# Side-chain replacements in a minibinder against an Actinomycetes transcriptional regulator

The target is a transcriptional regulator from Actinomycetes, or possibly one domain of it.

Target sequence: MTGDRWTDDRRPVRETTGMRSVNRGQSGPKNGSVQARVVAEMRHRIIRGDIGPGSPLAELALAEEFGVSRTPVREALKQLQTEGLVEIRPRVGTFVTAPSRREITELFEMKELLEGAAARLLAQRGRVAEIELLERNLREADNAVERDNRERYAELVQEFHDLLIAGADNSKLEAHYRTLMNQLAYSRLVTTSLSRPGRARQSDREHHHVLELILEKDGDSAEHVMREHVRASRRALLAGLPPAGGTAGA

Starting minibinder: MIKEIIRELLKLPPEEAQKAMLEYFQAAERSGDAELARQISELGPGFYWYKVFPGNEERLREALRKALKQ

Modelled complex:
């Protein structure tokens, strides 16, 4: 790729007779604002699965794509590492987070504990706004399962778990859950965990069971059933077939 | 050029192929070839999925052959 290879995304300033803008050839944002834009876009791509786990990230290609120098890209990658979305390996490269099989197992054990606790806490809160959102989520999930819309159901699964975590009303639990889910790269794994015939319908029934127990204020049973659901999801994920020729999203 | 790289990767056992893929990627970055670096980067998930979901080596080769035909 030829053209404007920049280590620093400066453009020639408009000639500046009286306007001594020390805008160094840029009418665009400063590096910090550019860094934030790169972080947000890359986070979105990684979470959606547009860039798969284990992909090496090319600083030069990203700089060219975003129309920026390499400096804000490097800073963005450092921020993404603190969020658990990438791993910077000195002298080797930067990679989208790629948990090993053992790490997936360990992270799912933590996921089980956190989601189980969230179900118990929500059951203790009564009829808060998250309950109504969960009811709507399950109605949409029923529809997605009936229409065999696997992509839509996977989105609703992620929403169900997010609502459960929010409904627990515990900011420390939510913060740890976010980092855990980034490390697990779950947004890219959820489709694989639903790939076995019948698993989406079974998953939907399991979600309904959890909500029923929450509505009954049976926190002990809600926690138990939620933990069983997470264990079933892990088993389905680990038993799932690798994506055939898939460079995208597994 | 990406097809030549994929052909070389297909000659190697999976772990050696992954190491070679990263070396090709680093070379593309050093040469300033952003498009090639991006293309090589897209091969990364196939090697990751091979390690996480043990099938046999043949599934990785099928993924590489499919990428070769594109």
């Amino acid at each position: 790729m030829t053209g404007d290879r920049w280590t620093d995304d400066r453009r020639p300033v408009r000639e500046t007779t009286g306007m001594r803008s020390v805008n160094r050839g840029q009418s665009g944002p400063k590096n910090g604002s550019v860094q934030a834009r790169v972080v947000a876009e890359m986070r979105h791509r990684i979470i959606r699965g547009d860039i798969g786990p284990g992909s090496p990230l090319a600083e030069l290609a990203l700089a060219e794509e975003f129309g920026v120098s390499r400096t804000p890209v490097r800073e963005a990658l450092k921020q993404l590492q603190t969020e658990g979305l990438v791993e910077i390996r000195p002298r080797v490269g930067t990679f989208v987070t790629a948990p090993s099989r053992r790490e997936i197992t360990e992270l799912f054990e933590m996921k089980e504990l956190l989601e189980g606790a969230a179900a118990r806490l929500l059951a203790q809160r009564g009829r808060v706004a998250e309950i109504e959102l969960l009811e709507r989520n399950l109605r949409e999930a029923d529809n997605a399962v009936e229409r065999d819309n696997r992509e839509r159901y996977a989105e609703l699964v992620q929403e169900f778990h997010d609502l459960l975590i929010a409904g627990a009303d515990n900011s420390k639990l939510e913060a740890h859950y976010r980092t855990l889910m980034n490390q697990l790269a779950y947004s890219r794994l959820v489709t694989t965990s639903l790939s076995r015939p019948g698993r989406a319908r079974q998953s939907d029934r399991e979600h309904h069971h959890v909500l029923e127990l929450i509505l009954e204020k049976d926190g002990d049973s809600a926690e138990h059933v939620m933990r069983e659901h997470v264990r079933a999801s892990r088993r389905a994920l680990l038993a799932g077939l690798p994506p055939a020729g898939g460079t995208a999203g597994a | 050029m990406i097809k030549e790289i994929i052909r070389e990767l297909l000659k190697l056992p999976p772990e050696e192929a992954q190491k070679a893929m990263l070396e090709y990627f680093q070379a593309a970055e050093r040469s300033g070839d952003a498009e090639l670096a991006r293309q090589i980067s897209e091969l990364g998930p196939g090697f990751y999925w091979y390690k996480v979901f043990p099938g046999n080596e043949e599934r990785l080769r099928e993924a590489l052959r499919k990428a070769l035909k594109q």

All structures and binding effects described here are computed predictions, and none has been measured.

Mutant 1. The binder replacement p.Phe25Met comes out behind the starting design in the prediction, so that design remains the template, the best so far and the basis for each new mutant. Phe25, in helix 2, rests against target Pro56, Leu57 and Ala58. With methionine there is no reliable placement of the binder, suggesting that a flexible chain substitutes poorly for the flat ring.

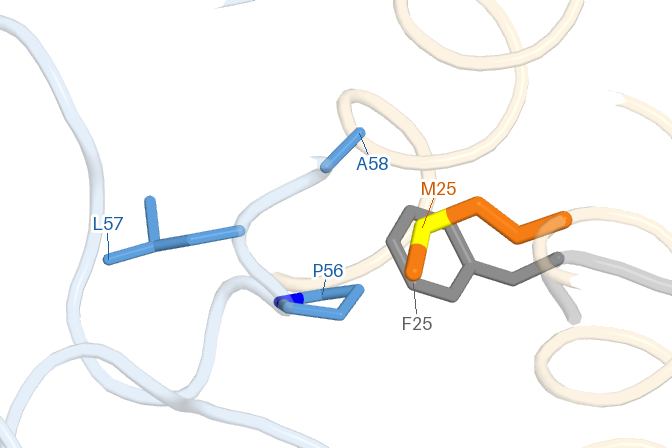
Binder p.Phe25Met, with the old side chain gray, the new one orange, and target Pro56, Leu57 and Ala58 blue. Each close-up shows one of several predicted models, with close polar atoms joined by dashes; the text follows the consensus of the predictions, so the two can differ.

Mutant 2. With p.Tyr48Val, the binder comes out far behind in the prediction. Tyr48, in helix 3, lies against target Pro53, Ala98 and Pro99 and hydrogen-bonds to the Pro99 backbone. Valine has neither the reach nor the hydroxyl, which may explain why the mutant's binding position is uncertain.

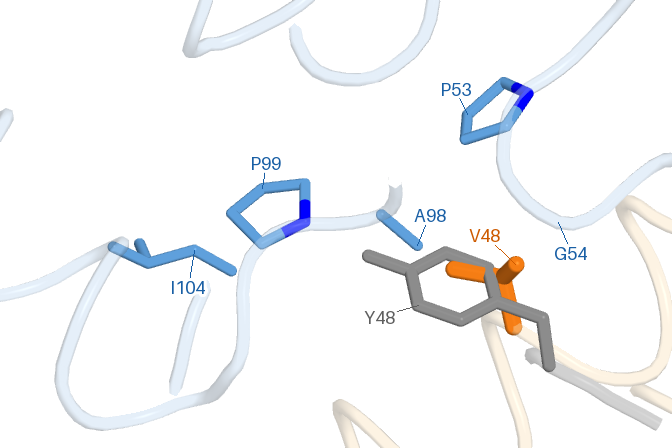
Binder p.Tyr48Val beside target Pro53, Ala98 and Pro99.

Mutant 3. The prediction puts p.Val52Asp behind the template. Val52, in helix 3, hydrogen-bonds through its backbone to target Arg101. Aspartate might seem a natural partner for arginine, but no dependable complex emerges, so the site may prefer a nonpolar side chain.

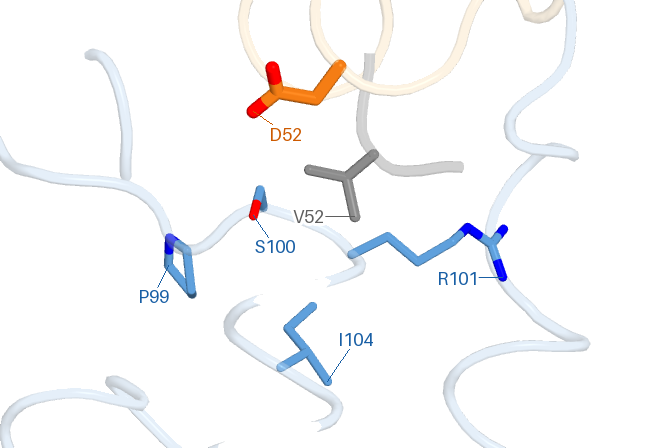
Binder p.Val52Asp near target Pro99, Ser100, Arg101 and Ile104.

Mutant 4. The pair p.Glu42Leu/p.Arg59Ile comes out about level in the prediction and is not kept. Position 42, in helix 3, has no lasting target contact with either residue. In helix 4, Arg59 grazes target Leu241, Pro242 and Ala244, while isoleucine grazes Pro243 and Ala250. Trading marginal contacts apparently changes little.

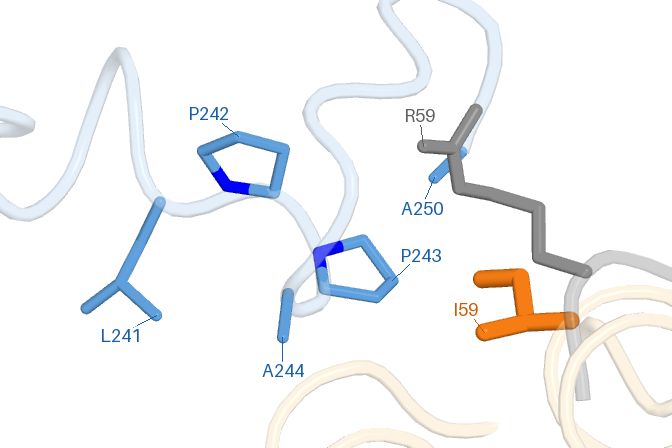
Binder p.Arg59Ile with target Leu241, Pro242, Pro243, Ala244 and Ala250.

Mutant 5. Introducing p.Ser41Trp leaves the binder far behind in the prediction. The small Ser41, in helix 3, sits against target Pro56 and hydrogen-bonds to its backbone. The mutant cannot be placed with confidence, plausibly because an indole is too bulky for such a close approach.

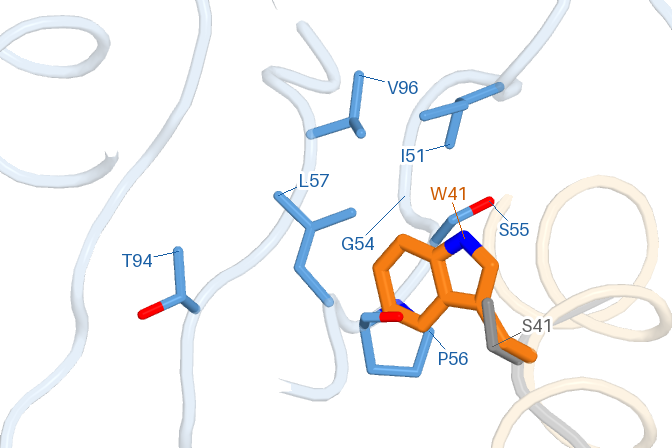
Binder p.Ser41Trp, laid onto the template's pose, near target Ser55, Pro56 and Leu57.

Mutant 6. The replacement p.Glu29Tyr comes out far behind in the prediction. Glu29, in helix 2, contacts target Ala58 and hydrogen-bonds to the backbone of target Glu59. A carboxylate is a good acceptor for backbone amides, and tyrosine probably cannot reproduce that geometry. The modelled complex becomes unreliable.

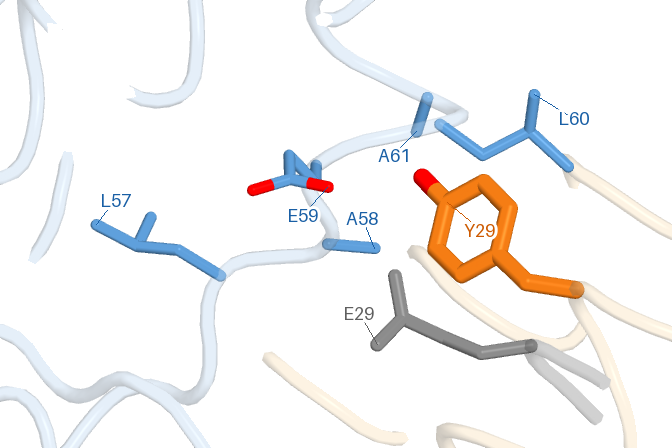
Binder p.Glu29Tyr alongside target Ala58, Glu59 and Leu60.

Mutant 7. With p.Val52Leu, the binder comes out ahead in the prediction and becomes the template. Leu52 keeps the backbone hydrogen bond to target Arg101 and now also nestles against that residue. The extra carbon likely lets it reach the nonpolar stretch of the arginine side chain.

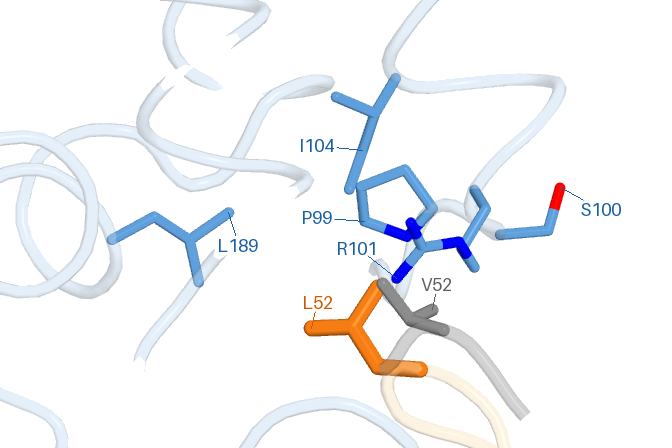
Binder p.Val52Leu near target Arg101, Ile104 and Leu189.

Mutant 8. Together, p.Asp33Ser/p.Leu52Met come out far behind in the prediction. The binder's loop residue Asp33 only brushes target Leu60, whereas Leu52 holds target Arg101, and the mutant has no trustworthy pose. Losing leucine's branched shape could matter, but so could altering the loop, and the two effects cannot be separated.

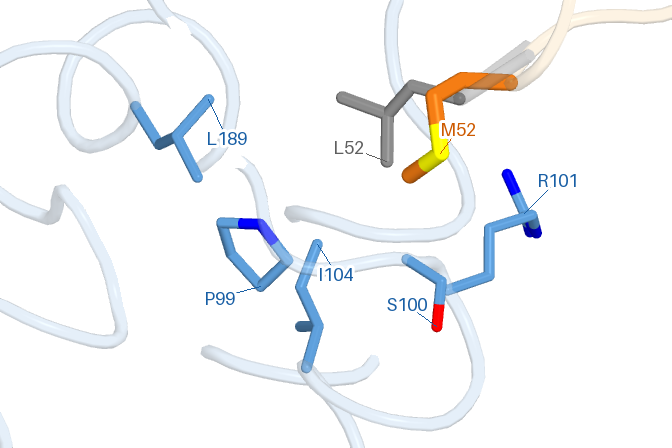
Binder p.Leu52Met, laid onto the template's pose, near target Arg101, Ile104 and Leu189.

Mutant 9. The prediction places p.Tyr48Met far behind the template. Methionine is longer than valine, yet it too gives no convincing arrangement on the target. Length alone apparently cannot replace the ring's contact with target Pro53, Ala98 and Pro99, or the hydrogen bond to Pro99.

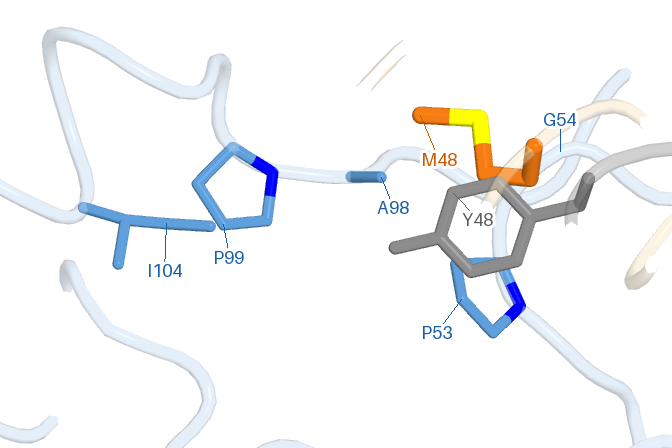
Binder p.Tyr48Met beside target Pro53, Ala98 and Pro99.

Mutant 10. The replacement p.Arg59Trp comes out ahead in the prediction and joins Leu52 in the template. Arg59 by now leans on target Pro243; tryptophan instead covers Pro242 and Gly246 and hydrogen-bonds to the Pro243 backbone. Binder Phe53 also gains contact with target Thr192, and binder Ala63 with target Gly246. The indole offers a broad face and a hydrogen-bond donor, both absent from isoleucine, which may steady this target loop.

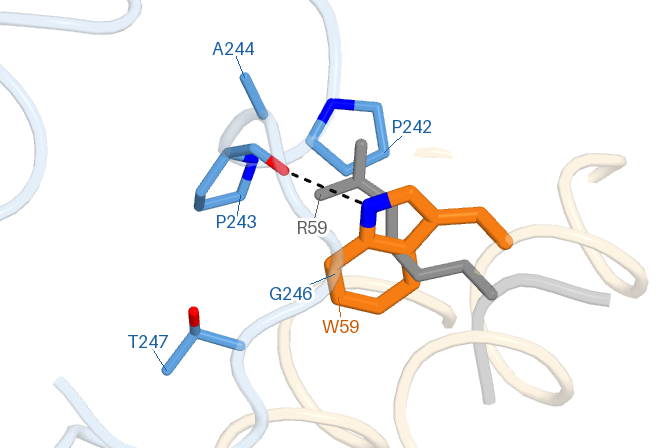
Binder p.Arg59Trp with target Pro242, Pro243 and Gly246.

Mutant 11. Combining p.Glu42Asp/p.Phe53Val puts the binder far behind in the prediction. Phe53, in a binder loop, touches target Thr192, Gly240, Leu241 and Pro242, of which valine retains only Pro242. Binder Trp59 loses its hydrogen bond, and both it and Ala63 part from target Gly246. Position 42 gives up only glancing contact with target Ala248 and Gly249, so the missing ring is the likelier cause, though it is not tested alone.

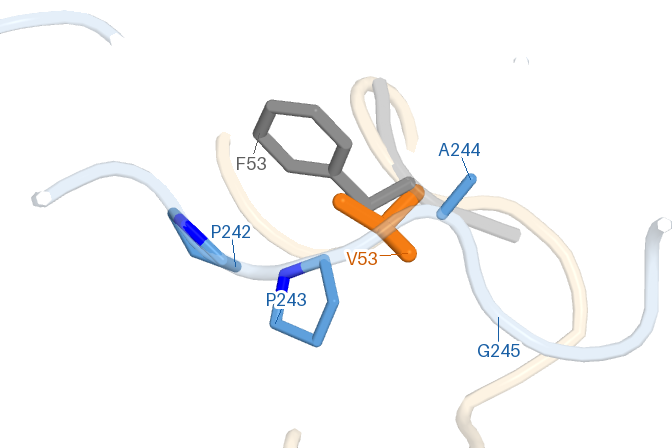
Binder p.Phe53Val, with the template laid onto the new pose, near target Pro242, Pro243, Ala244 and Gly245.

Mutant 12. With p.Tyr48Leu, the design comes out far behind in the prediction, and its position on the target is unresolved. Like valine and methionine, leucine is nonpolar but lacks a ring and hydroxyl. The patch formed by target Pro53, Ala98 and Pro99 seems to need one or both.

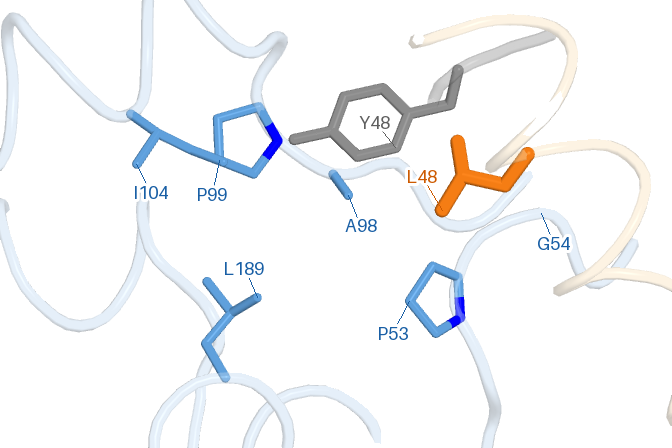
Binder p.Tyr48Leu among target Pro53, Ala98, Pro99 and Leu189.

Mutant 13. In the prediction, p.Phe25Asn comes out far behind. A short polar amide replaces the ring that covers target Pro56, Leu57 and Ala58, and no reliable binding mode is found. Asparagine is probably too small and too hydrophilic for this nonpolar stretch.

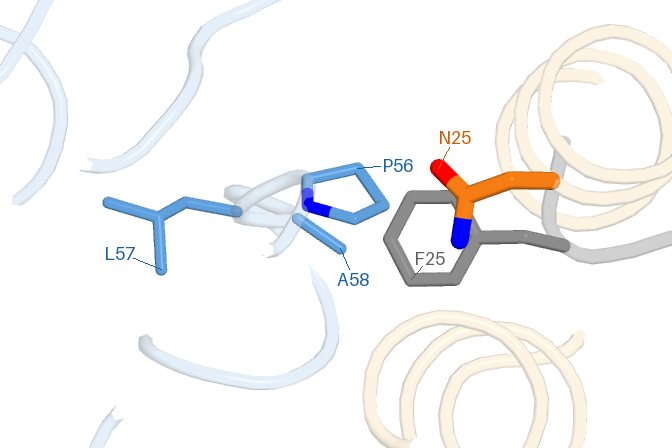
Binder p.Phe25Asn next to target Pro56, Leu57 and Ala58.

Mutant 14. The replacement p.Phe25Arg lands far behind the template in the prediction, with an uncertain pose. Arginine has ample length but would bring a charge to target Pro56, Leu57 and Ala58. Alongside methionine and asparagine, it points to a preference for a nonpolar ring.

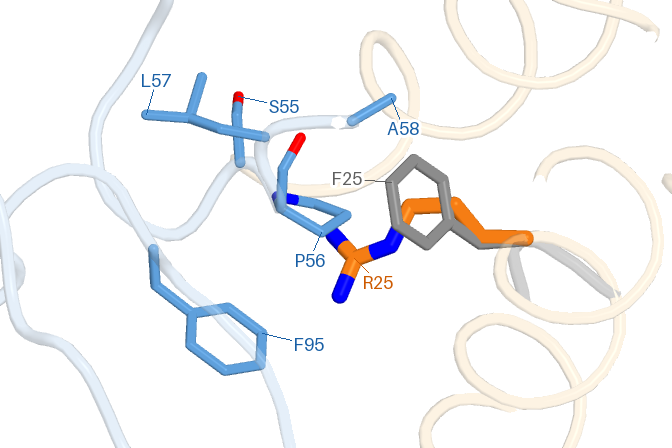
Binder p.Phe25Arg, laid onto the template's pose, near target Pro56, Leu57, Ala58 and Phe95.

Mutant 15. The binder carrying p.Trp59Asp comes out behind in the prediction. Aspartate makes no persistent contact, giving up target Pro242 and Gly246 and the hydrogen bond to Pro243. The contacts of binder Phe53 with target Thr192 and binder Ala63 with target Gly246 also vanish, supporting the idea that tryptophan organizes its surroundings.

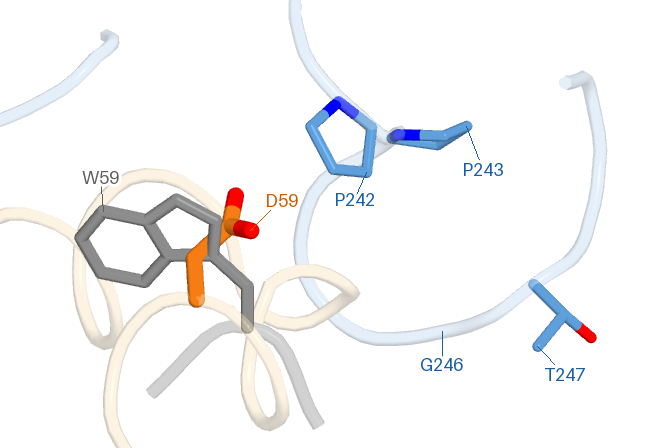
Binder p.Trp59Asp with target Pro242, Pro243 and Gly246.

Mutant 16. The pair p.Leu22Met/p.Asn56Ser comes out ahead in the prediction, and both replacements enter the template. Met22, in helix 2, meets target Pro56 and Phe95 just as leucine does, and loop residue 56 only skims target Pro242 either way. A hydrogen bond from the backbone of binder Ser41 to target Ser55 is lost. These contacts do not explain the gain, and neither replacement can take sole credit.

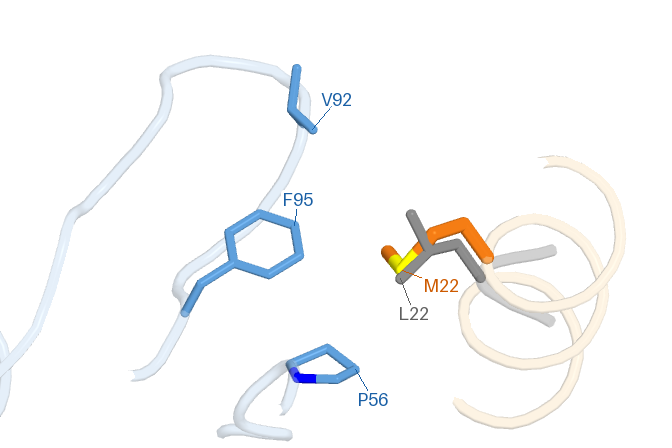
Binder p.Leu22Met beside target Pro56, Val92 and Phe95.

Mutant 17. With p.Phe53Trp, the binder comes out behind in the prediction. Tryptophan keeps the contacts with target Thr192, Gly240, Leu241 and Pro242, adds Pro243, and hydrogen-bonds to the backbones of target Leu237 and Gly240. The contacts leave the setback unexplained, a reminder that more of them need not improve predicted binding.

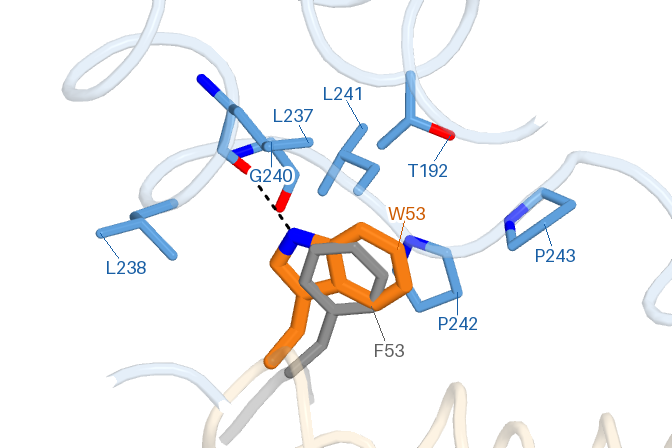
Binder p.Phe53Trp among target Thr192, Leu237, Gly240, Leu241, Pro242 and Pro243.

The best design overall is mutant 16, which carries p.Leu22Met/p.Val52Leu/p.Asn56Ser/p.Arg59Trp. It comes out far ahead of the start in the prediction, with a confidently modelled interface.

Final minibinder: MIKEIIRELLKLPPEEAQKAMMEYFQAAERSGDAELARQISELGPGFYWYKLFPGSEEWLREALRKALKQ

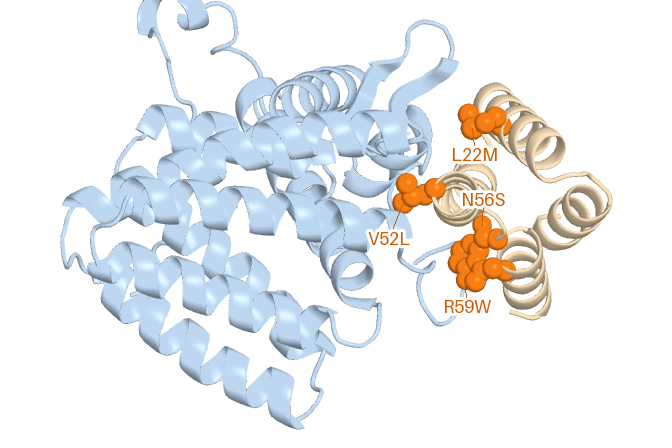
The whole final complex, with the target pale blue, the binder pale orange, and side chains that differ from the start as orange spheres.

Against this target, the predictions favor aromatic side chains set against proline-bearing loops. Binder Phe25 covers target Pro56 and Ala58, while Tyr48 spans target Pro53, Ala98 and Pro99. Binder Phe53 and Trp59 share the target loop around Pro242, with tryptophan adding a hydrogen bond to its backbone. Around these rings, the predictions favor leucine at 52 against target Arg101 and Ile104, glutamate at 29 for the backbone of target Glu59, and a small residue such as serine at 41. Binder Met22 and Ser56 are supported only as a pair.

The changes to avoid, according to the predictions, are removing the ring at 25 or 48, putting aspartate at 52 or 59, and placing a bulky aromatic at 29 or 41. At 53, phenylalanine is favored over the larger tryptophan and probably over the smaller valine.